Side-chain recognition of FliK by a helical minibinder

The surface that the binder covered on FliK, the flagellar hook-length control protein from Actinomycetes, consisted almost entirely of loops. They presented aromatic side chains, a proline-rich turn and a serine-rich stretch, with a tyrosine contributed by a strand.

Target sequence: MRRLVIITATAAVTASSGLLPAQADVTRTPAPARTGTAGPCPTASGVTVVVDYQELGGATEVRCAPGAQPSGLAALENAGFTVTGTQRWGKAFVCRINGKPTAATEPCIDTPPASAYWSYWHAPNGGSWTYSSLGAGSYVPPQGSWEGWSFSKNKTPTTNPPPRVTPVRP

Starting binder, 82 residues: QAEERVLRLALRFLGNMKIYFRAQELKEEYEERRRRGEKGVKSVEEAIEDALEEFDEKGEGDEEALAKVLMAFLLLLEEEAQ

Backbone model:
């Protein structure tokens, strides 16, 4: 398998039947980040996204990605978070969120180490956090559900901390 | 065919960090046994077929079976890079 195939898989364009006018820029970058809103989604329309920095420091962030989301990665970006993938794997691995961890400790060349990485979680509204079985590019979150990113530092597979936010809309 | 199937399955689960780290452990164990000259260590092709057979029996809910599929995927990528 070629690394180009992996990169293009993340850029699958299901909406290829768009308008005619885009001829001038066939190599156009992905659309600008969607205008997510601060705080949990006010209704079951959309996906609430939590980023808990844990030992990286900073306040836990909760934002809403409005409407249907085609993947967990899309929800994360459309909620307004800046995502850095790895050089080797692109955004198949979410290496950095909003600049954390910094390049001084995590250069994002290859997959982050087991000792320091972003763990990915789901919860139904009012339910419990479950560690994701799928990669963020592959999982399609239901509207009204919660997506969680929690930094895992020096943990085991059974001691990973979930996000420290109760996944319930006010 | 087996290789293509491993590639398709792996792409769905690649970002599952728990499974990925377990796959790396399994791969390191496999490579250590080969480097040591241990008898009976399977070829990469045989490891791929075994991983798919186990996955077919246990399903995607079995984390160890998934990790073996990802290990097979990583082994394939290293052979292609050589």
């Amino acid at each position: 398998m070629r690394r180009l195939v992996i990169i293009t898989a993340t850029a699958a364009v299901t909406a290829s039947s768009g308008l005619l006018p885009a001829q001038a820029d066939v190599t156009r970058t992905p659309a600008p980040a969607r205008t997510g809103t601060a705080g949990p989604c006010p209704t079951a329309s959309g996906v609430t996204v939590v980023v808990d920095y844990q030992e990286l420091g900073g306040a836990t962030e909760v934002r809403c990605a409005p409407g249907a989301q085609p993947s967990g990665l899309a929800a994360l970006e459309n909620a307004g978070f800046t995502v850095t993938g790895t050089q080797r794997w692109g955004k198949a691995f979410v290496c950095r969120i909003n600049g954390k961890p910094t390049a001084a400790t995590e250069p994002c060349i290859d997959t982050p180490p087991a000792s320091a990485y972003w763990s990915y979680w789901h919860a139904p509204n009012g339910g419990s956090w479950t560690y994701s079985s799928l990669g963020a590019g592959s999982y399609v979150p239901p509207q009204g559900s919660w997506e969680g990113w929690s930094f895992s530092k020096n943990k085991t597979p059974t001691t990973n901390p979930p996000p420290r936010v109760t996944p319930v809309r006010p | 065919q087996a290789e293509e199937r491993v590639l398709r399955l792996a792409l769905r689960f690649l970002g599952n960090m728990k499974i990925y780290f377990r796959a790396q452990e399994l791969k390191e164990e496999y490579e250590e046994r080969r480097r040591r000259g241990e008898k009976g260590v399977k070829s990469v092709e045989e490891a791929i077929e075994d991983a798919l057979e186990e996955f077919d029996e246990k399903g995607e809910g079995d984390e160890e079976a998934l990790a073996k599929v990802l290990m097979a995927f990583l082994l394939l990528l290293e052979e292609e890079a050589q």

All structures and binding outcomes here were computed, and none was measured experimentally. Each step made one change to the parent, the best design up to that point.

1. Leu7→Glu replaced a side chain in the binder's first helix that lay against the target's Met1. On a first reading of the prediction, it seemed to help binding, and it was carried forward. The glutamate found no lasting partner, and binder Tyr20 lost its hydrogen bond to target Thr111, so these contacts did not explain the gain.

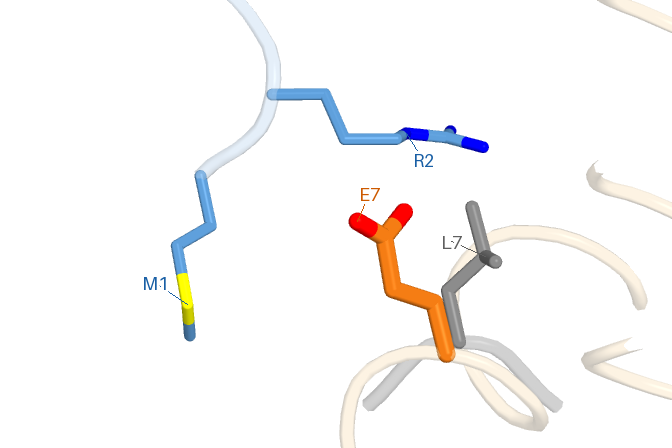
Leu7→Glu near target Met1 and Arg2, with the old side chain gray, the new one orange and target residues blue. The close-ups each come from a single predicted structure, whose polar contacts are dashed; the description keeps to bonds found in a majority of the models.

2. Leu14→Ile altered a first-helix residue that rested on the target's Trp89, Ala92 and Phe93. Once it was introduced, the predicted interaction weakened, and the parent was retained. Isoleucine reached the aromatic residues but not Ala92, suggesting that branching near the backbone fitted this patch less well.

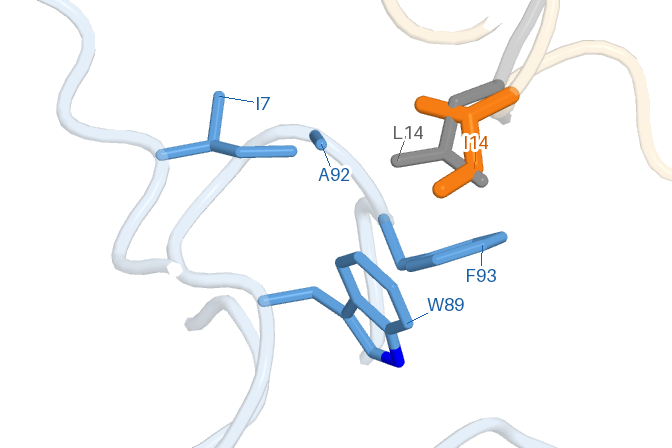
Leu14→Ile with target Ile7, Trp89, Ala92 and Phe93.

3. Leu14→Phe offered a ring to the same patch. The expectation from modelling was weaker binding, so leucine stayed. Phenylalanine kept the leucine's partners, and the backbone of binder Leu11 bonded to target Ser138, but binder Phe73 left target Trp89. The extra bulk may have disturbed neighbouring packing.

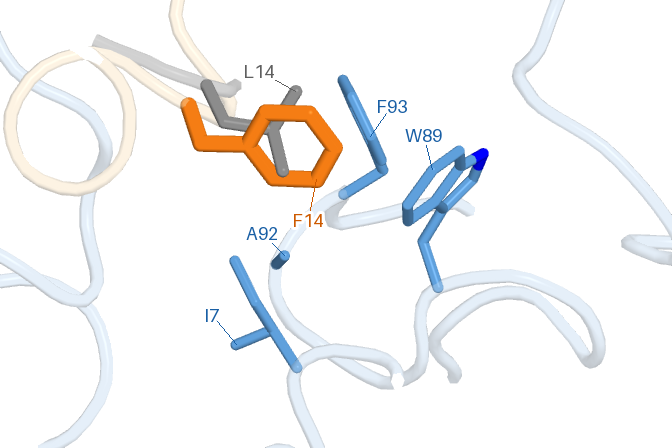
Leu14→Phe with target Ile7, Trp89, Ala92 and Phe93.

4. Phe13→Tyr added a hydroxyl to a first-helix ring lying against the target's Leu134. The variant was predicted to engage FliK about as tightly as the parent and was set aside. Tyrosine made the same contact, which probably depended on the ring alone.

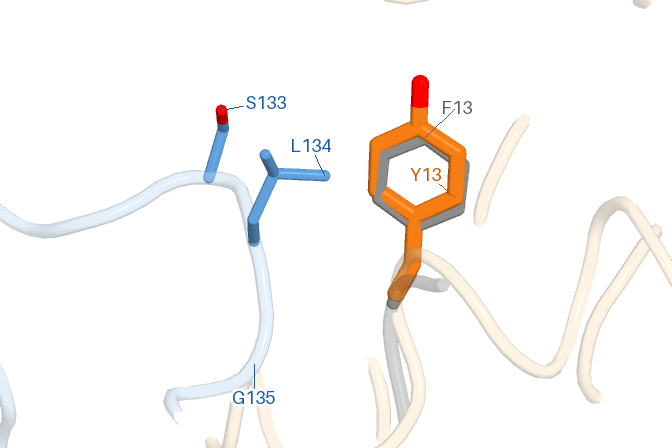
Phe13→Tyr beside target Ser133, Leu134 and Gly135.

5. Lys18→Asp reversed a charge in the second helix. The lysine had lain along the target's Tyr131 and Pro157, hydrogen-bonding through its backbone to the former and through its side chain to the latter's backbone. The change appeared to hurt predicted binding severely and was dropped. Aspartate still touched both residues but traded those bonds for one to target Tyr117. Shorter reach, opposite charge or both could have been responsible.

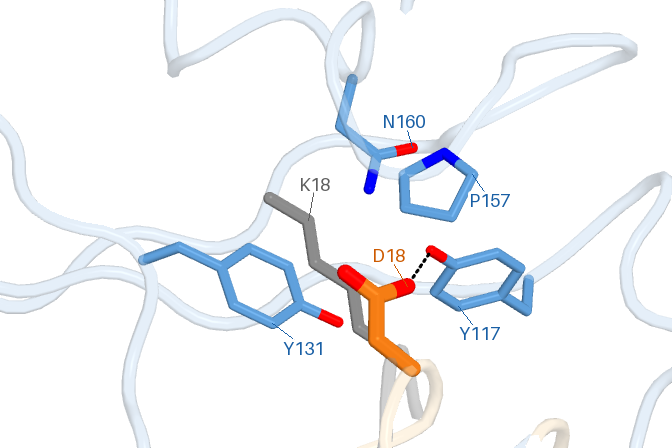
Lys18→Asp among target Tyr117, Tyr131, Pro157 and Asn160.

6. Gln24→Val changed a second-helix residue that only grazed the target's Thr111. With valine in place, the computed interaction persisted much as before, and the parent stood. Binder Met17 and Tyr20 gained contacts with that threonine, but valine had no regular partner, consistent with a peripheral position.

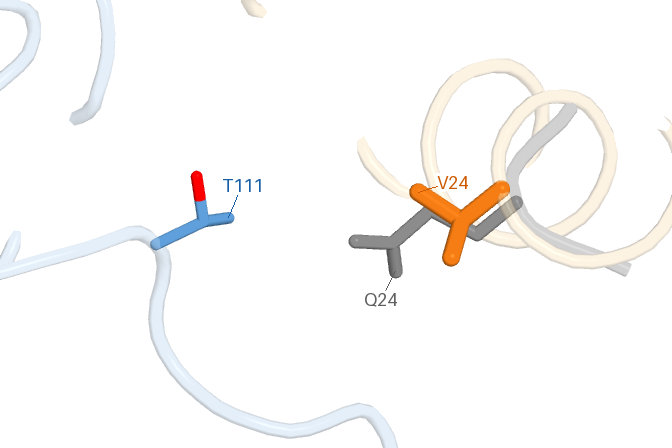
Gln24→Val near target Thr111.

7. Leu11→Gln put a polar group where the first helix brushed the target's Ser138. The modelled estimate was essentially unchanged binding, and leucine was kept. Glutamine's contact was equally faint, which probably explained the tolerance. Binder Tyr20 regained its bond to target Thr111 without evident benefit.

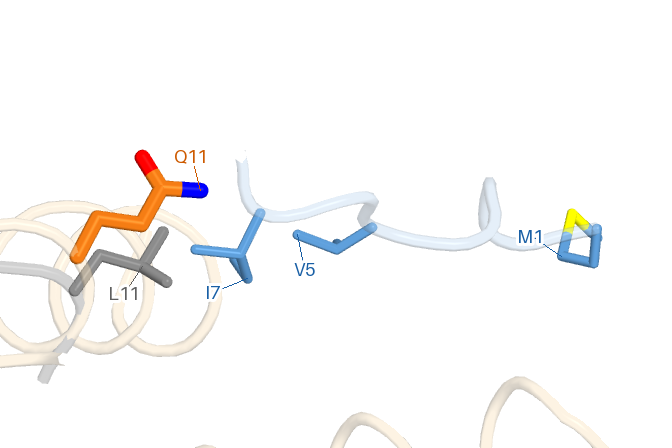
Leu11→Gln with target Met1, Val5 and Ile7.

8. Leu74→Met exchanged a fourth-helix side chain that leaned on the target's Trp89. The binder bearing it was predicted to engage less tightly than the parent and went no further. Methionine made no persistent target contact, perhaps because its flexible chain settled against the indole less readily than branched leucine.

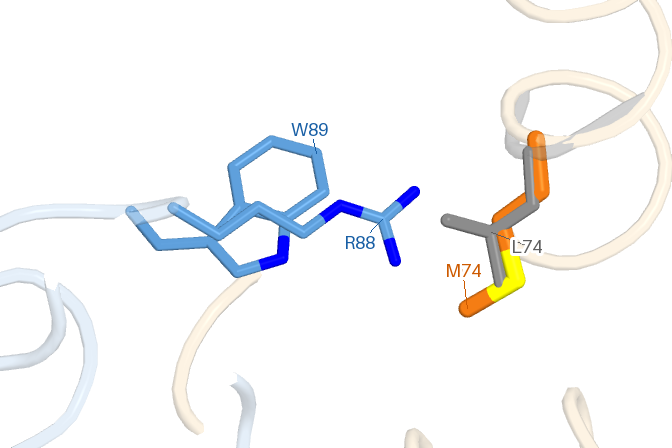
Leu74→Met beside target Arg88 and Trp89.

9. Met17→Ala shortened a second-helix residue that touched the target's Phe93, Pro112 and Tyr117. In the prediction this seemed to help binding, and the variant became the parent. Alanine still met Phe93 and Tyr117. Binder Tyr20 now lay against and hydrogen-bonded to target Trp89, while binder Leu14 lost target Ala92 and Phe93. The smaller residue may have let the helix settle more favourably.

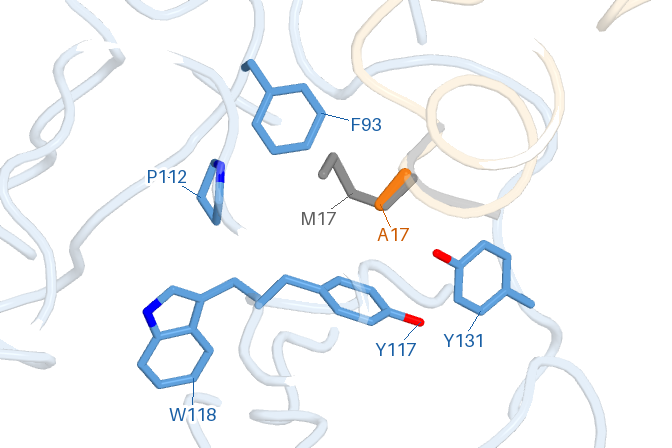
Met17→Ala among target Phe93, Pro112, Tyr117, Trp118 and Tyr131.

10. Arg12→Phe replaced a first-helix residue that contacted the target's Leu134 and shared a main-chain hydrogen bond with its Gly135. Once the ring was introduced, the modelled interaction weakened, so arginine remained. Phenylalanine instead touched target Ser138 and bonded to it through the backbone, apparently a poorer alignment with this loop.

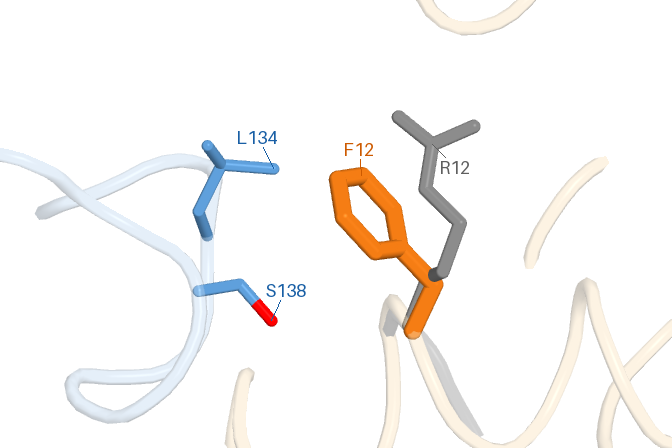
Arg12→Phe near target Leu134 and Ser138, with the old binder laid onto the new pose.

11. Gly15→Tyr placed a large side chain in the binder loop after the first helix, where glycine skimmed the target's Ala92, Phe93 and Gly135. Binding was expected from the calculation to be far weaker, and the change was discarded. The variant could not be placed reliably on the target, leaving its contacts unknown. Lack of room was a plausible cause.

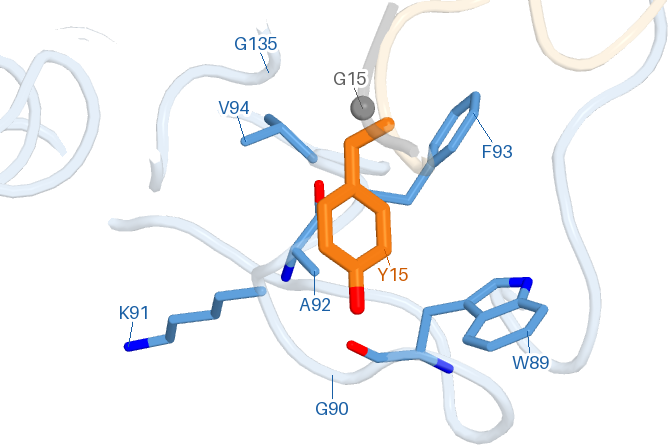
Gly15→Tyr laid onto the earlier design's pose, near target Trp89, Ala92, Phe93 and Gly135.

12. Phe21→Leu removed a second-helix ring that spanned the target's Pro112, Pro113, Ala114 and Tyr117. This binder was computed to hold FliK less tightly than the parent, which was retained. Leucine missed Pro112, and binder Lys18 lost its bond to target Pro157. A broad aromatic face probably covered the prolines better.

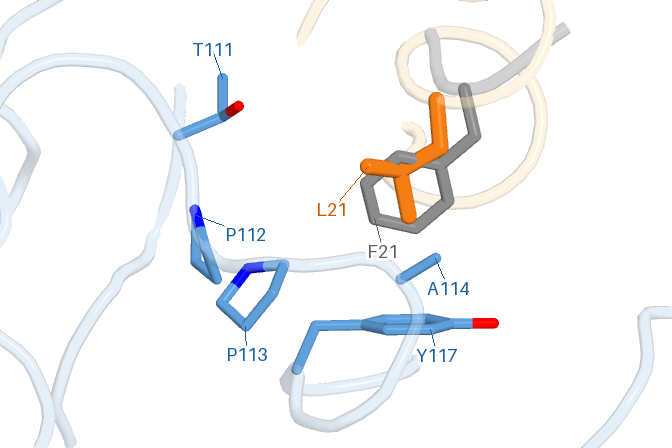
Phe21→Leu with target Thr111, Pro112, Pro113, Ala114 and Tyr117.

13. Tyr20→Glu changed a second-helix residue that nestled against the target's Trp89, Phe93 and Thr111 and hydrogen-bonded to its Arg88 and Trp89. It appeared to hurt predicted binding greatly and was not kept. Glutamate touched Phe93 and bonded to Thr111 but lost Arg88 and Trp89, while binder Arg12 shifted from target Leu134 and Gly135 to Ser138. A carboxylate was presumably a poor substitute for a ring on this aromatic surface.

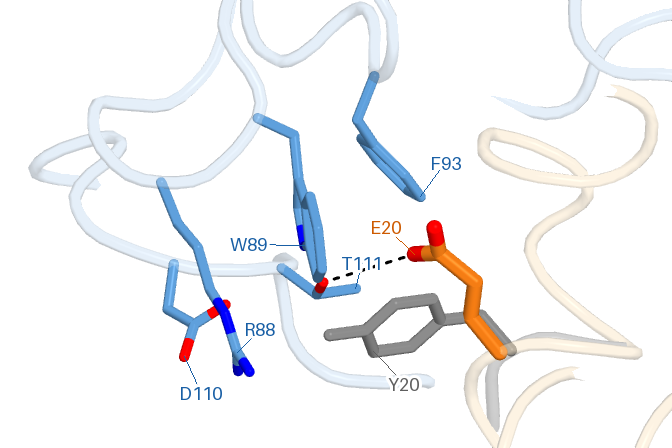
Tyr20→Glu among target Arg88, Trp89, Phe93, Asp110 and Thr111.

14. Asn16→Ser shortened a binder loop residue that touched the target's Ser133 and hydrogen-bonded to the backbone of its Ser132 and Ser133. With serine introduced, the predicted interaction strengthened, and the change was carried forward. Serine kept the Ser132 bond and lay against Ser133 and Leu134. Binder Lys18 gained bonds to target Tyr131 and Ser133, and binder Ile19 also reached Ser133. A closer fit to this loop may have outweighed losses elsewhere, including the lysine's bond to target Pro157.

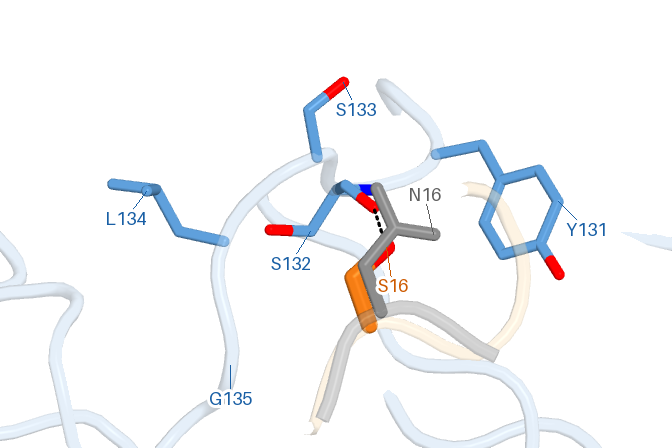
Asn16→Ser alongside target Tyr131 through Gly135.

15. Glu3→Gly removed a first-helix side chain in marginal contact with the target's Arg3. The computed estimate left binding about the same, and the parent stood. Glycine made no sustained contact, suggesting that the opposite charges had contributed little.

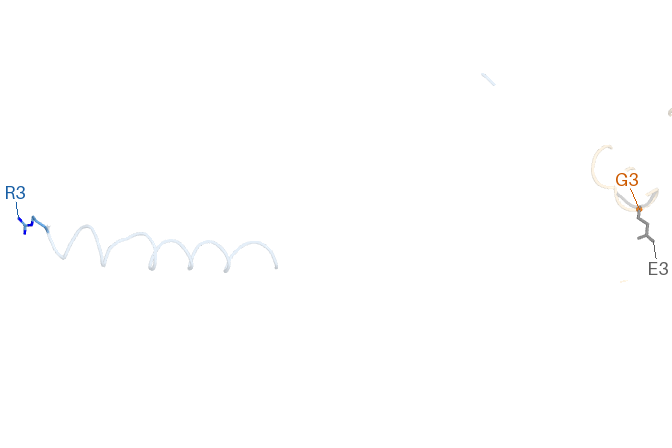
Glu3→Gly near target Arg3.

16. Tyr20→Phe deleted the hydroxyl that, in this parent, bonded to the target's Trp89 and Thr111. The variant was predicted to engage about as tightly as the parent and was not adopted. The ring still covered target Trp89, Phe93 and Thr111, and the backbone of binder Ala81 gained a bond to target Arg2. Together with step 13, this implied that the ring mattered more than its hydroxyl.

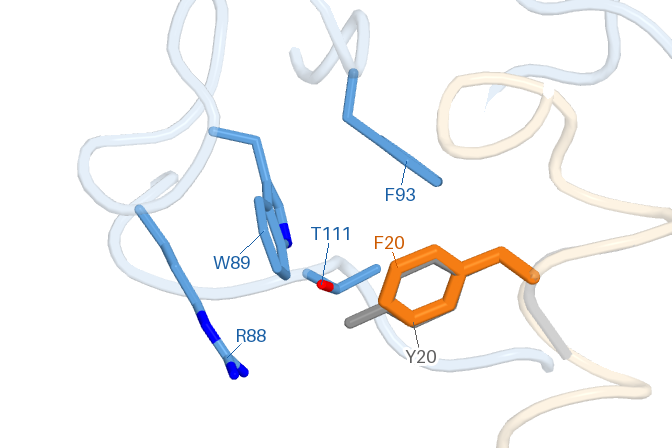
Tyr20→Phe with target Arg88, Trp89, Phe93 and Thr111.

17. Gly15→Ser added a small side chain where the binder loop passed close to the target's Ala92, Phe93 and Gly135. It seemed to hurt modelled binding badly, and glycine stayed. Serine touched Ala92 and bonded to its backbone, and other bonds formed elsewhere, but binder Arg12, Lys18 and Tyr20 lost theirs to target Gly135, Ser133 and Trp89, respectively. As with tyrosine, the loop probably needed glycine's small size or backbone freedom.

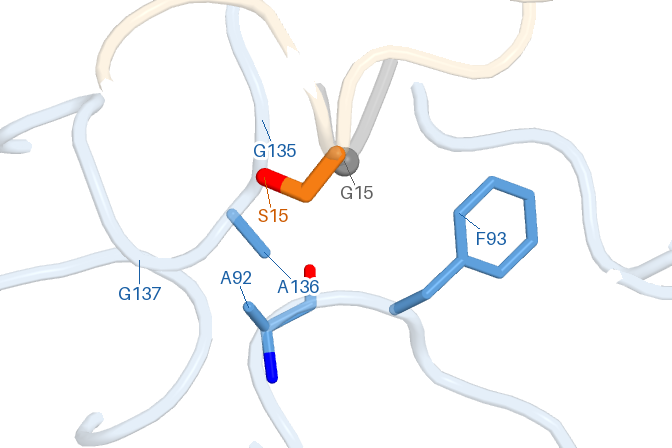
Gly15→Ser near target Ala92, Phe93 and Gly135 through Gly137.

18. Leu14→Lys brought a charge to the position resting on the target's Trp89, Ala92 and Phe93. Once it was made, the predicted interaction weakened sharply, and the parent was kept. Lysine held only Trp89, and contacts gained elsewhere did not compensate. The likely cost was lost nonpolar packing and a charge poorly accommodated by this patch.

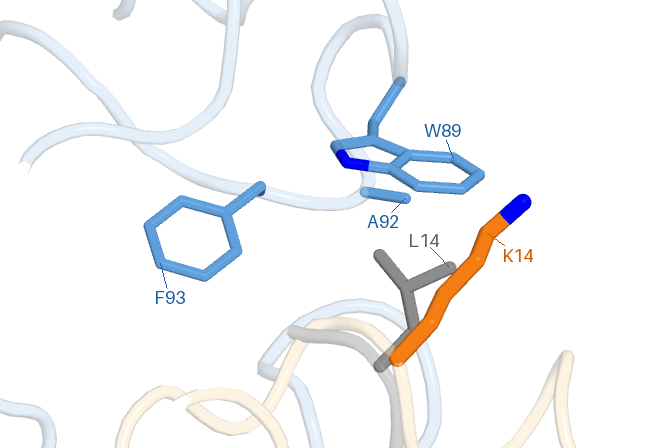
Leu14→Lys with target Trp89, Ala92 and Phe93.

The best design of the series combined Leu7→Glu, Met17→Ala and Asn16→Ser. Its predicted binding was far better than that of the start, and its interface was modelled with confidence.

Final sequence: QAEERVERLALRFLGSAKIYFRAQELKEEYEERRRRGEKGVKSVEEAIEDALEEFDEKGEGDEEALAKVLMAFLLLLEEEAQ

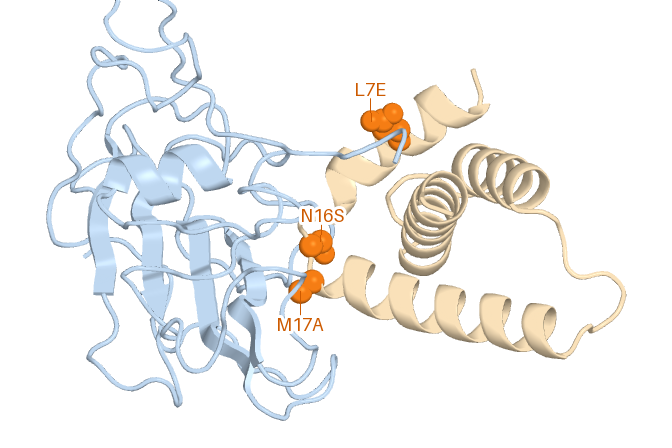
The whole final complex, with the target pale blue, the binder pale orange and side chains that differ from the start as orange spheres.

The predictions favoured an interface carried by binder residues 12 to 21, with support from the fourth helix. The target's Trp89 and Phe93 patch was best served by leucines at binder positions 14 and 74 and an aromatic ring at 20, and its proline-rich turn by phenylalanine at 21. Along the target loop from Tyr131 to Gly135, the preferred binder residues were arginine at 12, phenylalanine or tyrosine at 13, serine at 16 and lysine at 18. The centre favoured small residues, glycine at 15 and alanine at 17. Glutamate was preferred to leucine at 7, and in the final model it formed a salt bridge with target Arg3, although that contact was absent when the change was made.

Binder positions 3, 11 and 24 tolerated the changes tried. Those most to be avoided, by prediction, were adding a side chain at 15 and placing lysine at 14, aspartate at 18 or glutamate at 20.